# A nanobody against a Flavobacteriales transporter

Our target is a transporter from Flavobacteriales.

Target sequence: MRHSKKLFLYVLLLFTSHTFSQGRVDGFYKGKGKTEVVLGGGAQLEGNYFAGRDKVGVSRNIFYGNLFVAMGLLDQLDVYLAVPYISINDVMSVQDGSVFVKMKLLERSIGAGNFSLSFAAGYSAPLAPYQTEGLNAIGQLTKMWDFRPVVHYSTDKWFGTFQAAFNPKSDPTPDAMGAALKFGQAGASFYWDAWYEYQYSFGGLDYRGTPTPSTFKQLGVDYHKVGVTAYKPIFERLGAYVAFSYALTGRNIGQGPGFHGGVVLKSGN

Starting nanobody, numbered sequentially along the chain: QVQLQESGGGLVQAGGSLRLSCAASGSIDRFLGMTWYRQAPGKQREWVATMFSNGKILYASSVEGRFTLSRDNAKNTVYLQMNSLKPEDTAVYYCNLETSKHHYWGQGTQVTVSS

Modelled complex:
């Protein structure tokens, strides 16, 4: 006998880096004909920066906004759209827009839960000719593909998700790979997760390194980030979330606490 | 507006020393870092050393152990002490100030190391 499971579909795009935004997908699906719109924002209050891997004291106040749209075309097929807006100190712009398609390839009952394997493919590109140079750079003006297998296991009480990502990027920005782990509970009236995200760039140059980059577009960005999210439905088609993130260490990236929040609007049929 | 004035360049024999100064004048918004670059004829500009606002200093591998960056906060001046100079250190040396809003560049000072 199959139990009905209320699934609150949350996709949190954490723009925790001033230079590189990678869309993140999860192991949940919206359902055929359902749409979710997230209007989010937050601040990242950085007191450190990694010049290459050397921690230096650079203060940056990052404020951002985020529009995210998720559409269930089929029960096993979602499409995502993201548009971030970023302000670093006095420099601001819309950053990179992205589109993802995610398809469930395999689903099986295993033990007390459900296992699924999905594959997502995405593309992102700059939406404006924003500043790429200096410590206040918005990003790298990079076109990027994202290819990511997603493994998801869920029970009535908890879920876990693992993702790997491969990111070919336009020259001169180095290609990257990543991984993410998420664990949490997706209940009927409350959702929470804790997550870990990793990015590794294949080569690239370092800020204040040898050889010296001629442009920030050449920087390799690596990071280890952690965070938590909590979400609660308020009305039938409206919910709200709060989140926290922190970069534990990295390469050519800022470090400081990130505080996020927003509203989630859902539409059916 | 910020203006940067480099001084202290000159001609020196190999093995000698020079001390470069970079003095900042004008209204400075939040300081992020001050950097020395150098450029030899026919070559691209090369990073030499950077002092960040928290006092952390990074050096290029080609000069580490020989060059020392220091700051006099009262005078808004950063110094580059260059010891054990080699002919390959011959270049025009430029200072650069990065603030929360802008990059500023000096006009440069010539360093010539004869063998």
């Amino acid at each position: 006998m199959r139990h009905s499971k209320k699934l609150f579909l949350y996709v949190l795009l954490l723009f925790t880096s001033h230079t590189f935004s990678q869309g993140r997908v999860d192991g949940f699906y919206k359902g055929k004909g359902k749409t979710e719109v997230v209007l989010g924002g937050g601040a990242q209050l950085e007191g450190n920066y990694f010049a290459g891997r050397d921690k230096v004291g650079v203060s940056r106040n990052i404020f951002y906004g985020n529009l995210f749209v998720a559409m269930g075309l089929l029960d096993q097929l979602d499409v995502y759209l993201a548009v971030p807006y970023i302000s670093i100190n006095d420099v601001m712009s819309v950053q990179d827009g992205s589109v993802f398609v995610k398809m469930k390839l395999l689903e099986r009952s295993i033990g007390a839960g459900n296992f699924s394997l999905s594959f997502a493919a995405g593309y992102s590109a700059p939406l404006a000719p924003y500043q790429t140079e200096g410590l206040n750079a918005i990003g790298q003006l990079t076109k990027m593909w994202d290819f990511r297998p997603v493994v998801h296991y869920s029970t009535d009480k908890w879920f876990g998700t693992f993702q790997a990502a491969f990111n070919p990027k336009s020259d001169p920005t180095p290609d990257a790979m990543g991984a993410a782990l998420k664990f949490g509970q997706a209940g009927a009236s409350f959702y929470w997760d804790a997550w870990y995200e990793y990015q590794y760039s294949f080569g690239g140059l370092d800020y204040r390194g040898t050889p010296t980059p001629s442009t920030f577009k050449q920087l390799g960005v690596d990071y280890h980030k952690v965070g938590v999210t909590a979400y609660k439905p308020i009305f039938e088609r409206l919910g709200a979330y709060v989140a926290f993130s922190y970069a534990l260490t990295g390469r050519n990236i800022g470090q400081g606490p990130g505080f996020h929040g927003g509203v989630v609007l859902k539409s059916g049929n | 507006q910020v203006q940067l004035q480099e001084s202290g360049g000159g001609l020196v024999q190999a093995g000698g020393s020079l001390r470069l100064s970079c003095a900042a004048s004008g209204s400075i918004d939040r300081f992020l870092g001050m950097t020395w670059y150098r450029q030899a004829p026919g070559k691209q500009r090369e990073w030499v050393a950077t002092m960040f606002s928290n006092g952390k200093i990074l050096y290029a591998s080609s000069v580490e152990g020989r060059f020392t960056l220091s700051r006099d906060n009262a005078k808004n001046t950063v110094y580059l002490q260059m010891n054990s100079l080699k002919p390959e250190d011959t270049a025009v040396y430029y200072c650069n100030l990065e603030t929360s809003k802008h990059h500023y560049w000096g006009q440069g000072t010539q360093v010539t190391v004869s063998s």

All structures and binding outcomes here come from computation, and none has been measured.

## CDR1 and CDR2

We begin with Arg30Glu in the nanobody's CDR1, where arginine grazes target Ser59 and Asn89. Predicted binding is reduced, and the starting design remains our template. The variant has no reliable pose to inspect, but a negative charge may be unwelcome so near target Asp90.

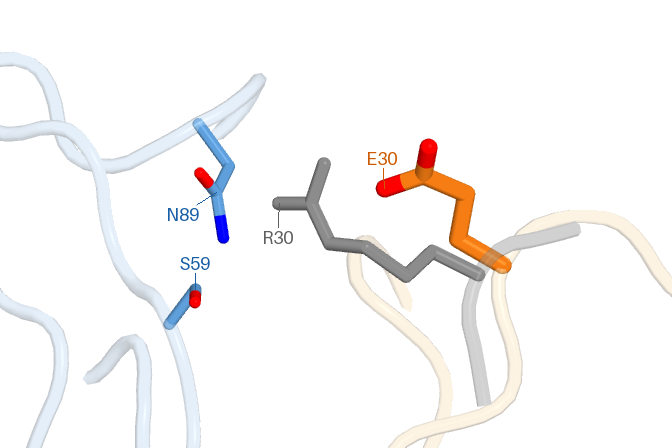
Arg30Glu beside target Ser59 and Asn89, with the old side chain gray, the new one orange and target residues blue. In every panel, a dashed line is a polar contact in that particular model; the text counts only contacts that most of the models share.

Next comes Thr50Tyr in CDR2, where threonine hydrogen-bonds to target Arg208. This variant underperforms in silico by a wide margin, and its placement is uncertain. Both residues offer a hydroxyl, but tyrosine carries it on a large ring that probably crowds the arginine.

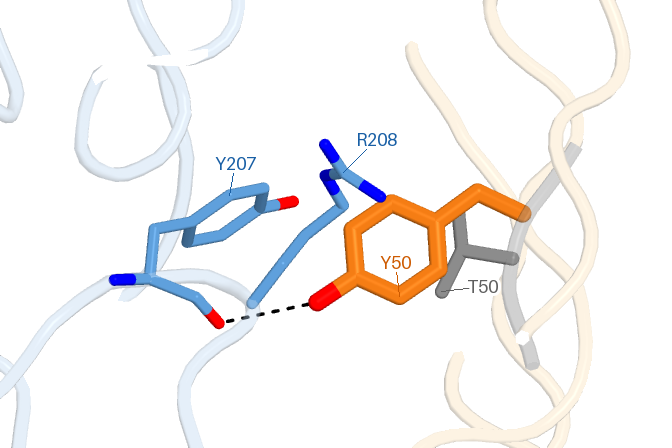
Thr50Tyr with target Tyr207 and Arg208.

Phe52Tyr adds a hydroxyl to a CDR2 ring that rests against target Val56, Val58 and Tyr207. Predicted binding falls, and no dependable pose emerges. Perhaps this largely hydrophobic patch has neither room nor a partner for the added polar group.

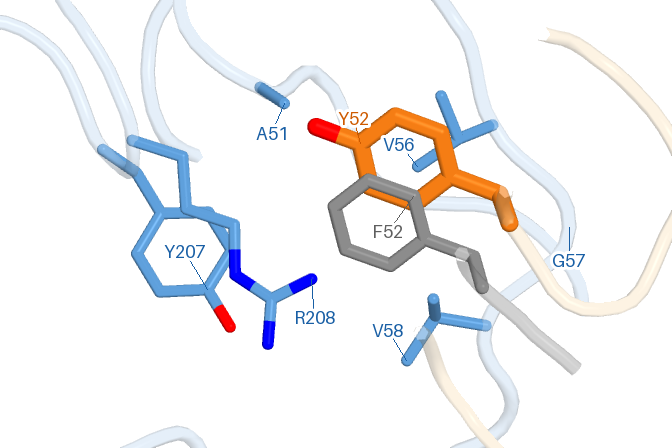
Phe52Tyr among target Val56, Val58, Tyr207 and Arg208.

Asn54Gly removes a CDR2 side chain that lies against target Gly57 and hydrogen-bonds to its backbone. Predicted binding is greatly improved, and this becomes the template. The nanobody's Gly54 now bonds to target Gly57 backbone to backbone. Elsewhere, Arg30 gains a hydrogen bond to the backbone of target Ser59, and the backbone of Thr99 gains one to target Asn136. Glycine's small size and flexibility likely let the loop settle against the target strand.

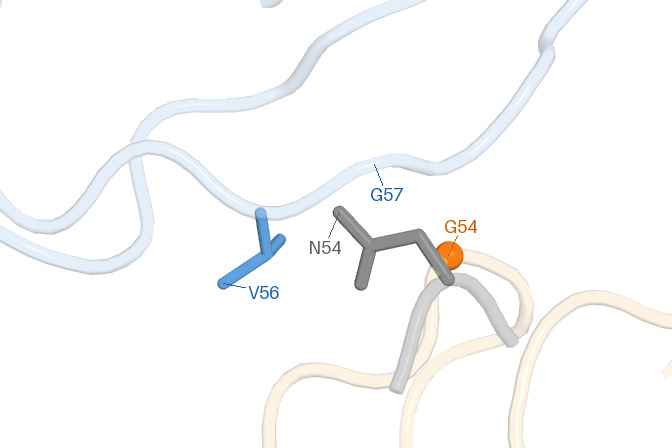
Asn54Gly with target Val56 and Gly57.

## CDR3 and the neighboring loops

In CDR3 we try Ser100Thr. The serine sits against target Asn89 and shares a backbone hydrogen bond with target Asp90. The variant outperforms the template in silico, so we carry it forward. Threonine keeps those contacts, adds a side-chain hydrogen bond to Asp90 and bonds through its backbone to target Asn136. A well-placed hydroxyl suits a carboxylate, which may explain the gain.

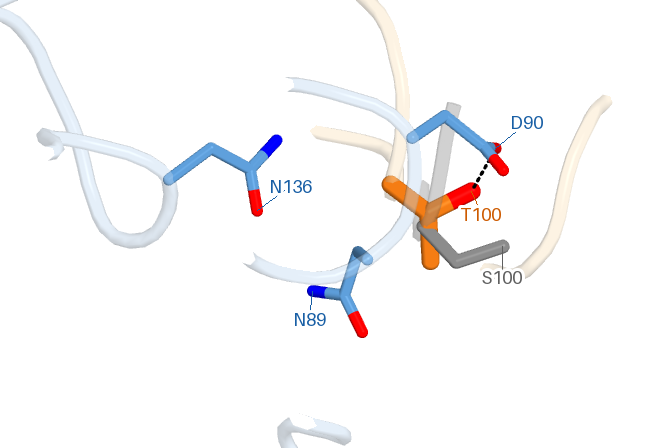
Ser100Thr with target Asn89, Asp90 and Asn136.

Gly33Ala/His102Gly changes a CDR1 residue and a CDR3 residue, neither in steady contact with the target. Predicted binding is essentially unchanged, and the template stays. Ala33 only brushes target Leu135, and Gly102 does the same with target Asn136, apparently too lightly to matter.

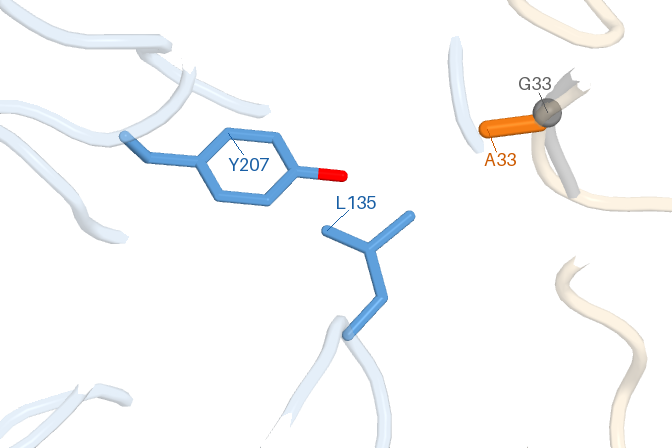
Gly33Ala near target Leu135 and Tyr207.

Leu32Asn puts an amide in place of the CDR1 leucine nestled against target Val58 and Leu135. The variant underperforms in silico. The nanobody adopts a different pose, with Asn32 skimming target Gly203, Gly204, Asp206 and Arg251. A polar group is a poor substitute between hydrophobic side chains, so the leucine probably helps hold the original orientation.

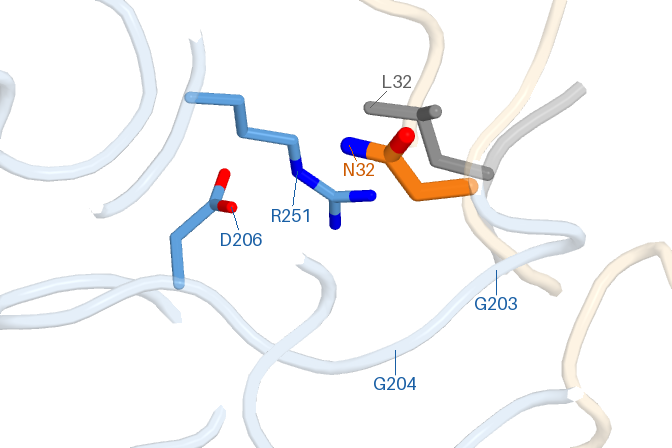
Leu32Asn with target Gly203, Gly204, Asp206 and Arg251, the old binder laid onto the new pose.

Back in CDR2, Ser53Asp replaces a serine in light contact with target Gly57 and Val58. Predicted binding is reduced. Aspartate touches the same residues and target Ser59, all faintly. These contacts don't explain the loss, though a charge with no partner could be costly here.

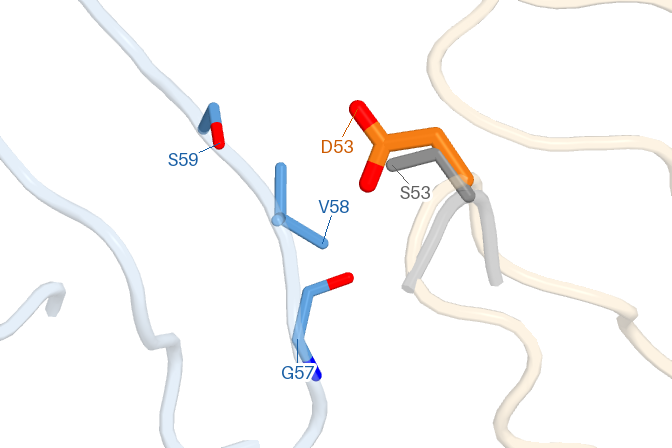
Ser53Asp beside target Gly57, Val58 and Ser59.

## CDR3 and the target's polar loops

Lys101His alters the CDR3 lysine lying against target Asp90. In silico, it underperforms. Histidine still meets Asp90, and the nanobody's Phe52 and Ser53 gain contacts, but hydrogen bonds are lost between Arg30 and target Ser59 and between Trp47 and target Thr212. The nanobody's Asp29 also comes close to Asp90. A mostly neutral histidine probably offsets that acidic neighborhood less well than lysine.

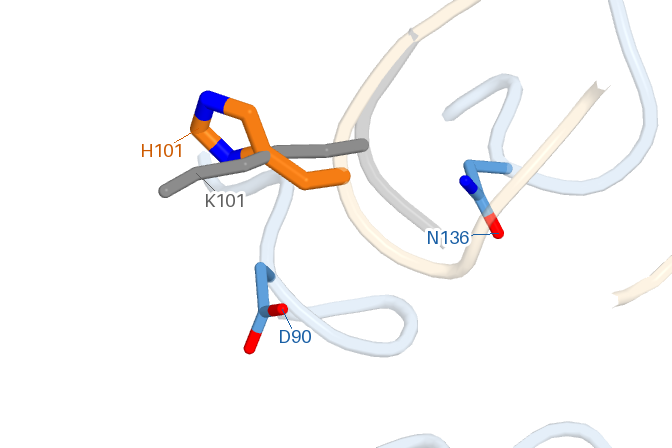
Lys101His with target Asp90 and Asn136.

The next round is Thr100Ser/His103Leu, both in CDR3. Thr100 engages target Asn89, Asp90 and Asn136, while His103 just reaches target Glu133 and Gly134. Predicted binding is improved, and both mutations enter the template.

Serine retains all of threonine's contacts, so the methyl group appears dispensable. Leu103 packs against target Glu133, presumably along its aliphatic portion. At target Arg208, the nanobody's Thr50 gains packing and its Glu98 forms a salt bridge. With serine restored, only Leu103 separates this design from the earlier Asn54Gly template, which it also surpasses. That points to leucine as the useful change.

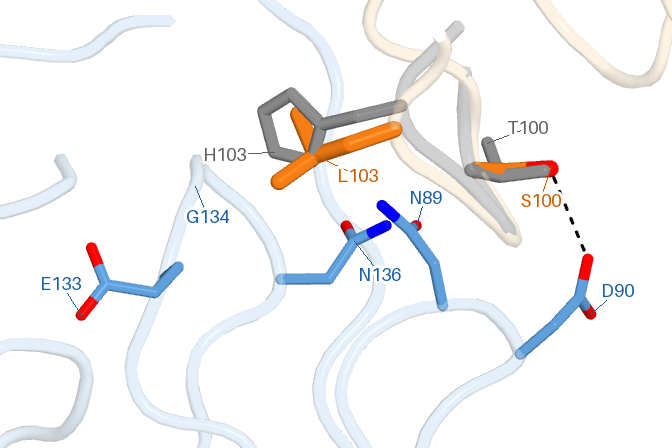
Thr100Ser/His103Leu with target Asn89, Asp90, Glu133, Gly134 and Asn136.

Ser100Gly strips away the side chain at that junction of target Asn89, Asp90 and Asn136. Predicted binding drops. Only the backbone bond to Asn136 survives, and the nanobody's Asp29 again approaches the like-charged Asp90. Since serine and threonine both serve here, a small hydroxyl side chain seems to secure the loop.

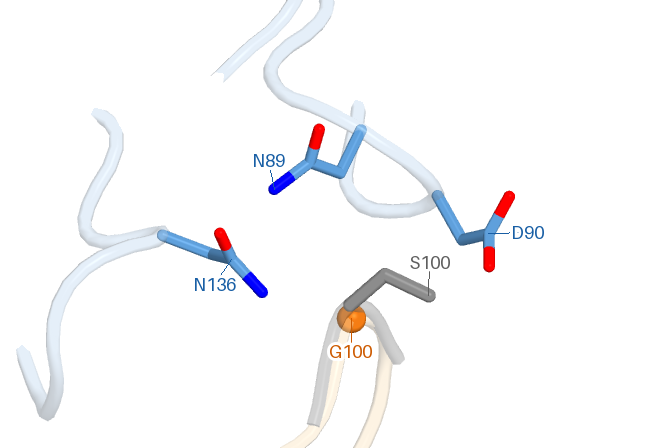
Ser100Gly with target Asn89, Asp90 and Asn136.

With Lys101Arg, we revisit the lysine resting on target Asp90. Predicted binding is about the same, so we keep lysine. Arginine makes the same contact. Taken with the histidine result, this suggests that a long, positive side chain matters more than its exact shape.

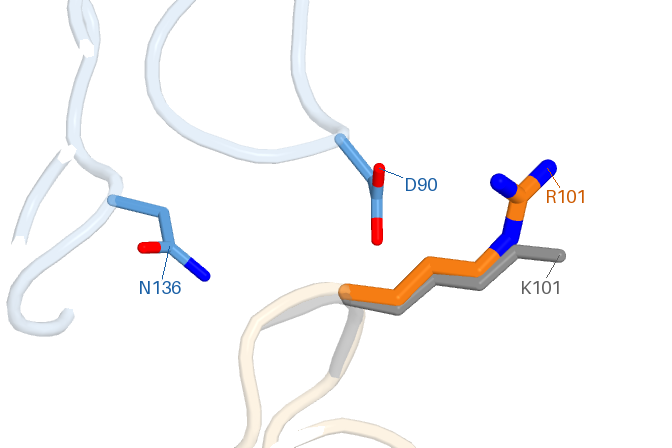
Lys101Arg with target Asp90 and Asn136.

Gly33Ala/His102Gly now returns on the updated template, where both original residues still lack a steady target contact. The variant performs on a par with the template in silico and is not adopted. Ala33 grazes target Leu135 and Tyr207, and Gly102 grazes target Asn136, again apparently contributing little.

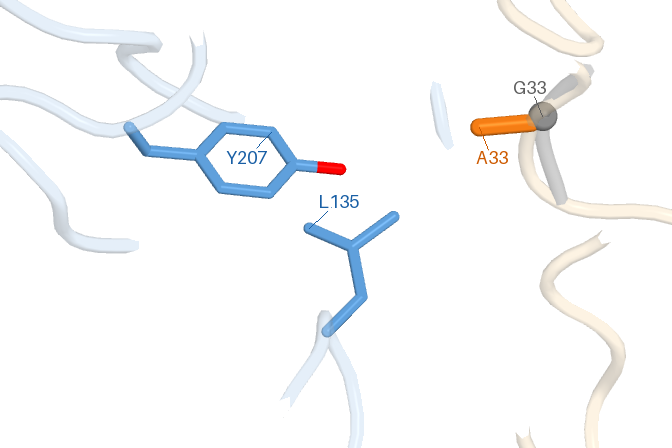
Gly33Ala alongside target Leu135 and Tyr207.

Leu103Phe enlarges the CDR3 side chain set against target Glu133. Predicted binding is reduced. The ring covers both Glu133 and target Gly134, but the nanobody's Leu32 loses its packing with target Val58, and Ser100 loses its backbone bond to target Asp90. The extra bulk may lever other contacts apart.

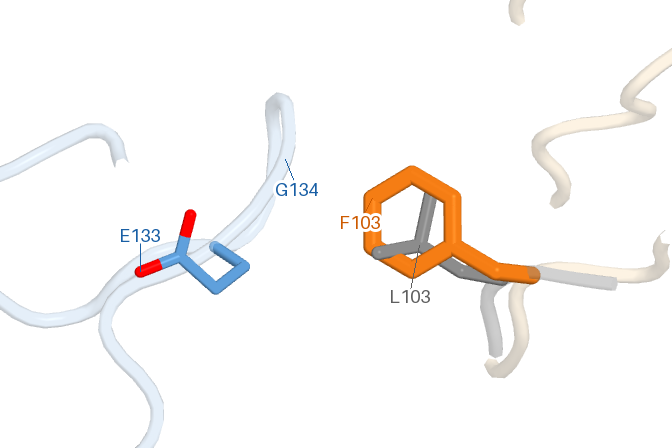
Leu103Phe with target Glu133 and Gly134.

## CDR2 and the target strand

Phe52Leu/Ser53Trp changes adjacent residues. Phe52 packs against target Val56 and Tyr207, while Ser53 lightly touches target Gly57, Val58 and Ser59. Predicted binding falls sharply, and the variant cannot be placed reliably. Leucine may fill the patch poorly, or tryptophan may crowd the strand; this round cannot separate the two.

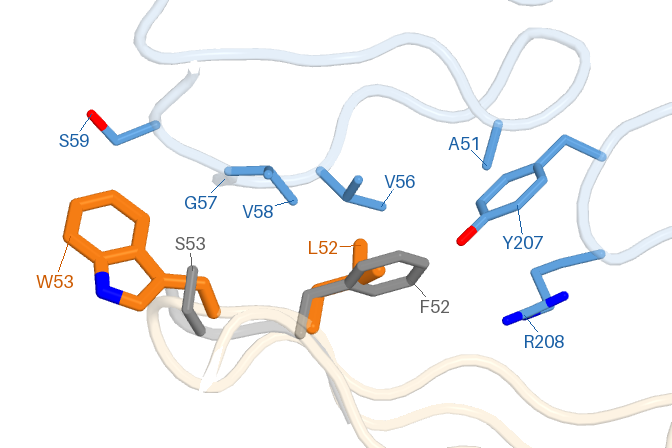
Phe52Leu/Ser53Trp laid onto the earlier design's pose, with target Val56, Gly57, Val58, Ser59, Tyr207 and Arg208.

Phe52Trp/Lys56Val replaces the same phenylalanine along with a lysine that lies against target Val56 and hydrogen-bonds to the backbone of target Lys55. The variant underperforms badly in silico. The pose shifts, putting Trp52 against target Val58, Leu135 and Tyr207, and the new valine against target Val58. The nanobody's Leu32 loses its hydrophobic partners, and Arg30 loses its bond to target Ser59. The larger ring may displace Leu32, but the missing lysine could also be responsible.

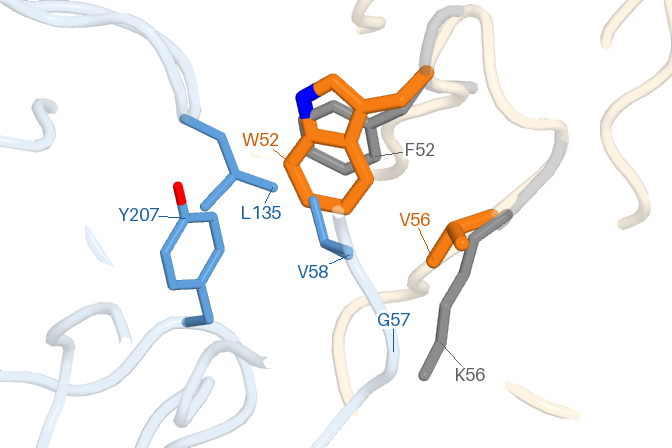
Phe52Trp/Lys56Val with target Gly57, Val58, Leu135 and Tyr207, the old binder laid onto the new pose.

## What the target asks of a binder

The best design overall is the template from the Thr100Ser/His103Leu round. It differs from the start only by Asn54Gly and His103Leu, and its predicted binding is greatly improved, with a confidently modelled interface.

Its sequence: QVQLQESGGGLVQAGGSLRLSCAASGSIDRFLGMTWYRQAPGKQREWVATMFSGGKILYASSVEGRFTLSRDNAKNTVYLQMNSLKPEDTAVYYCNLETSKHLYWGQGTQVTVSS

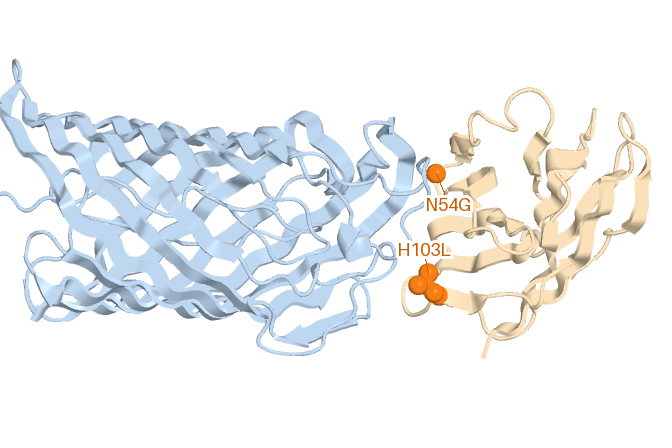
The whole final complex, with the target pale blue, the nanobody pale orange and side chains that differ from the start as orange spheres.

Along the target strand from Asp54 to Ser59, the predictions favor a close backbone fit through glycine at nanobody position 54. They also favor retaining Leu32 against target Val58 and Leu135, and Phe52 against target Val56 and Tyr207. The nanobody's Arg30 and Lys56 add hydrogen bonds to the strand's backbone, and its Leu58 adds packing.

Target Arg208 is a hub, held by the nanobody's Thr35, Tyr37, Trp47, Thr50 and Glu98. Of these, only position 50 is varied here, and the predictions prefer compact threonine to tyrosine. In CDR3 they favor serine or threonine at 100 and lysine or arginine at 101, both facing target Asp90, with leucine at 103 against target Glu133.

The predictions argue against acidic residues at nanobody positions 30 and 53, added polarity at 32 and 52, glycine at 100, and large rings at 50 and 103. What they favor is a snug backbone approach, with modestly sized side chains matched to their neighbors.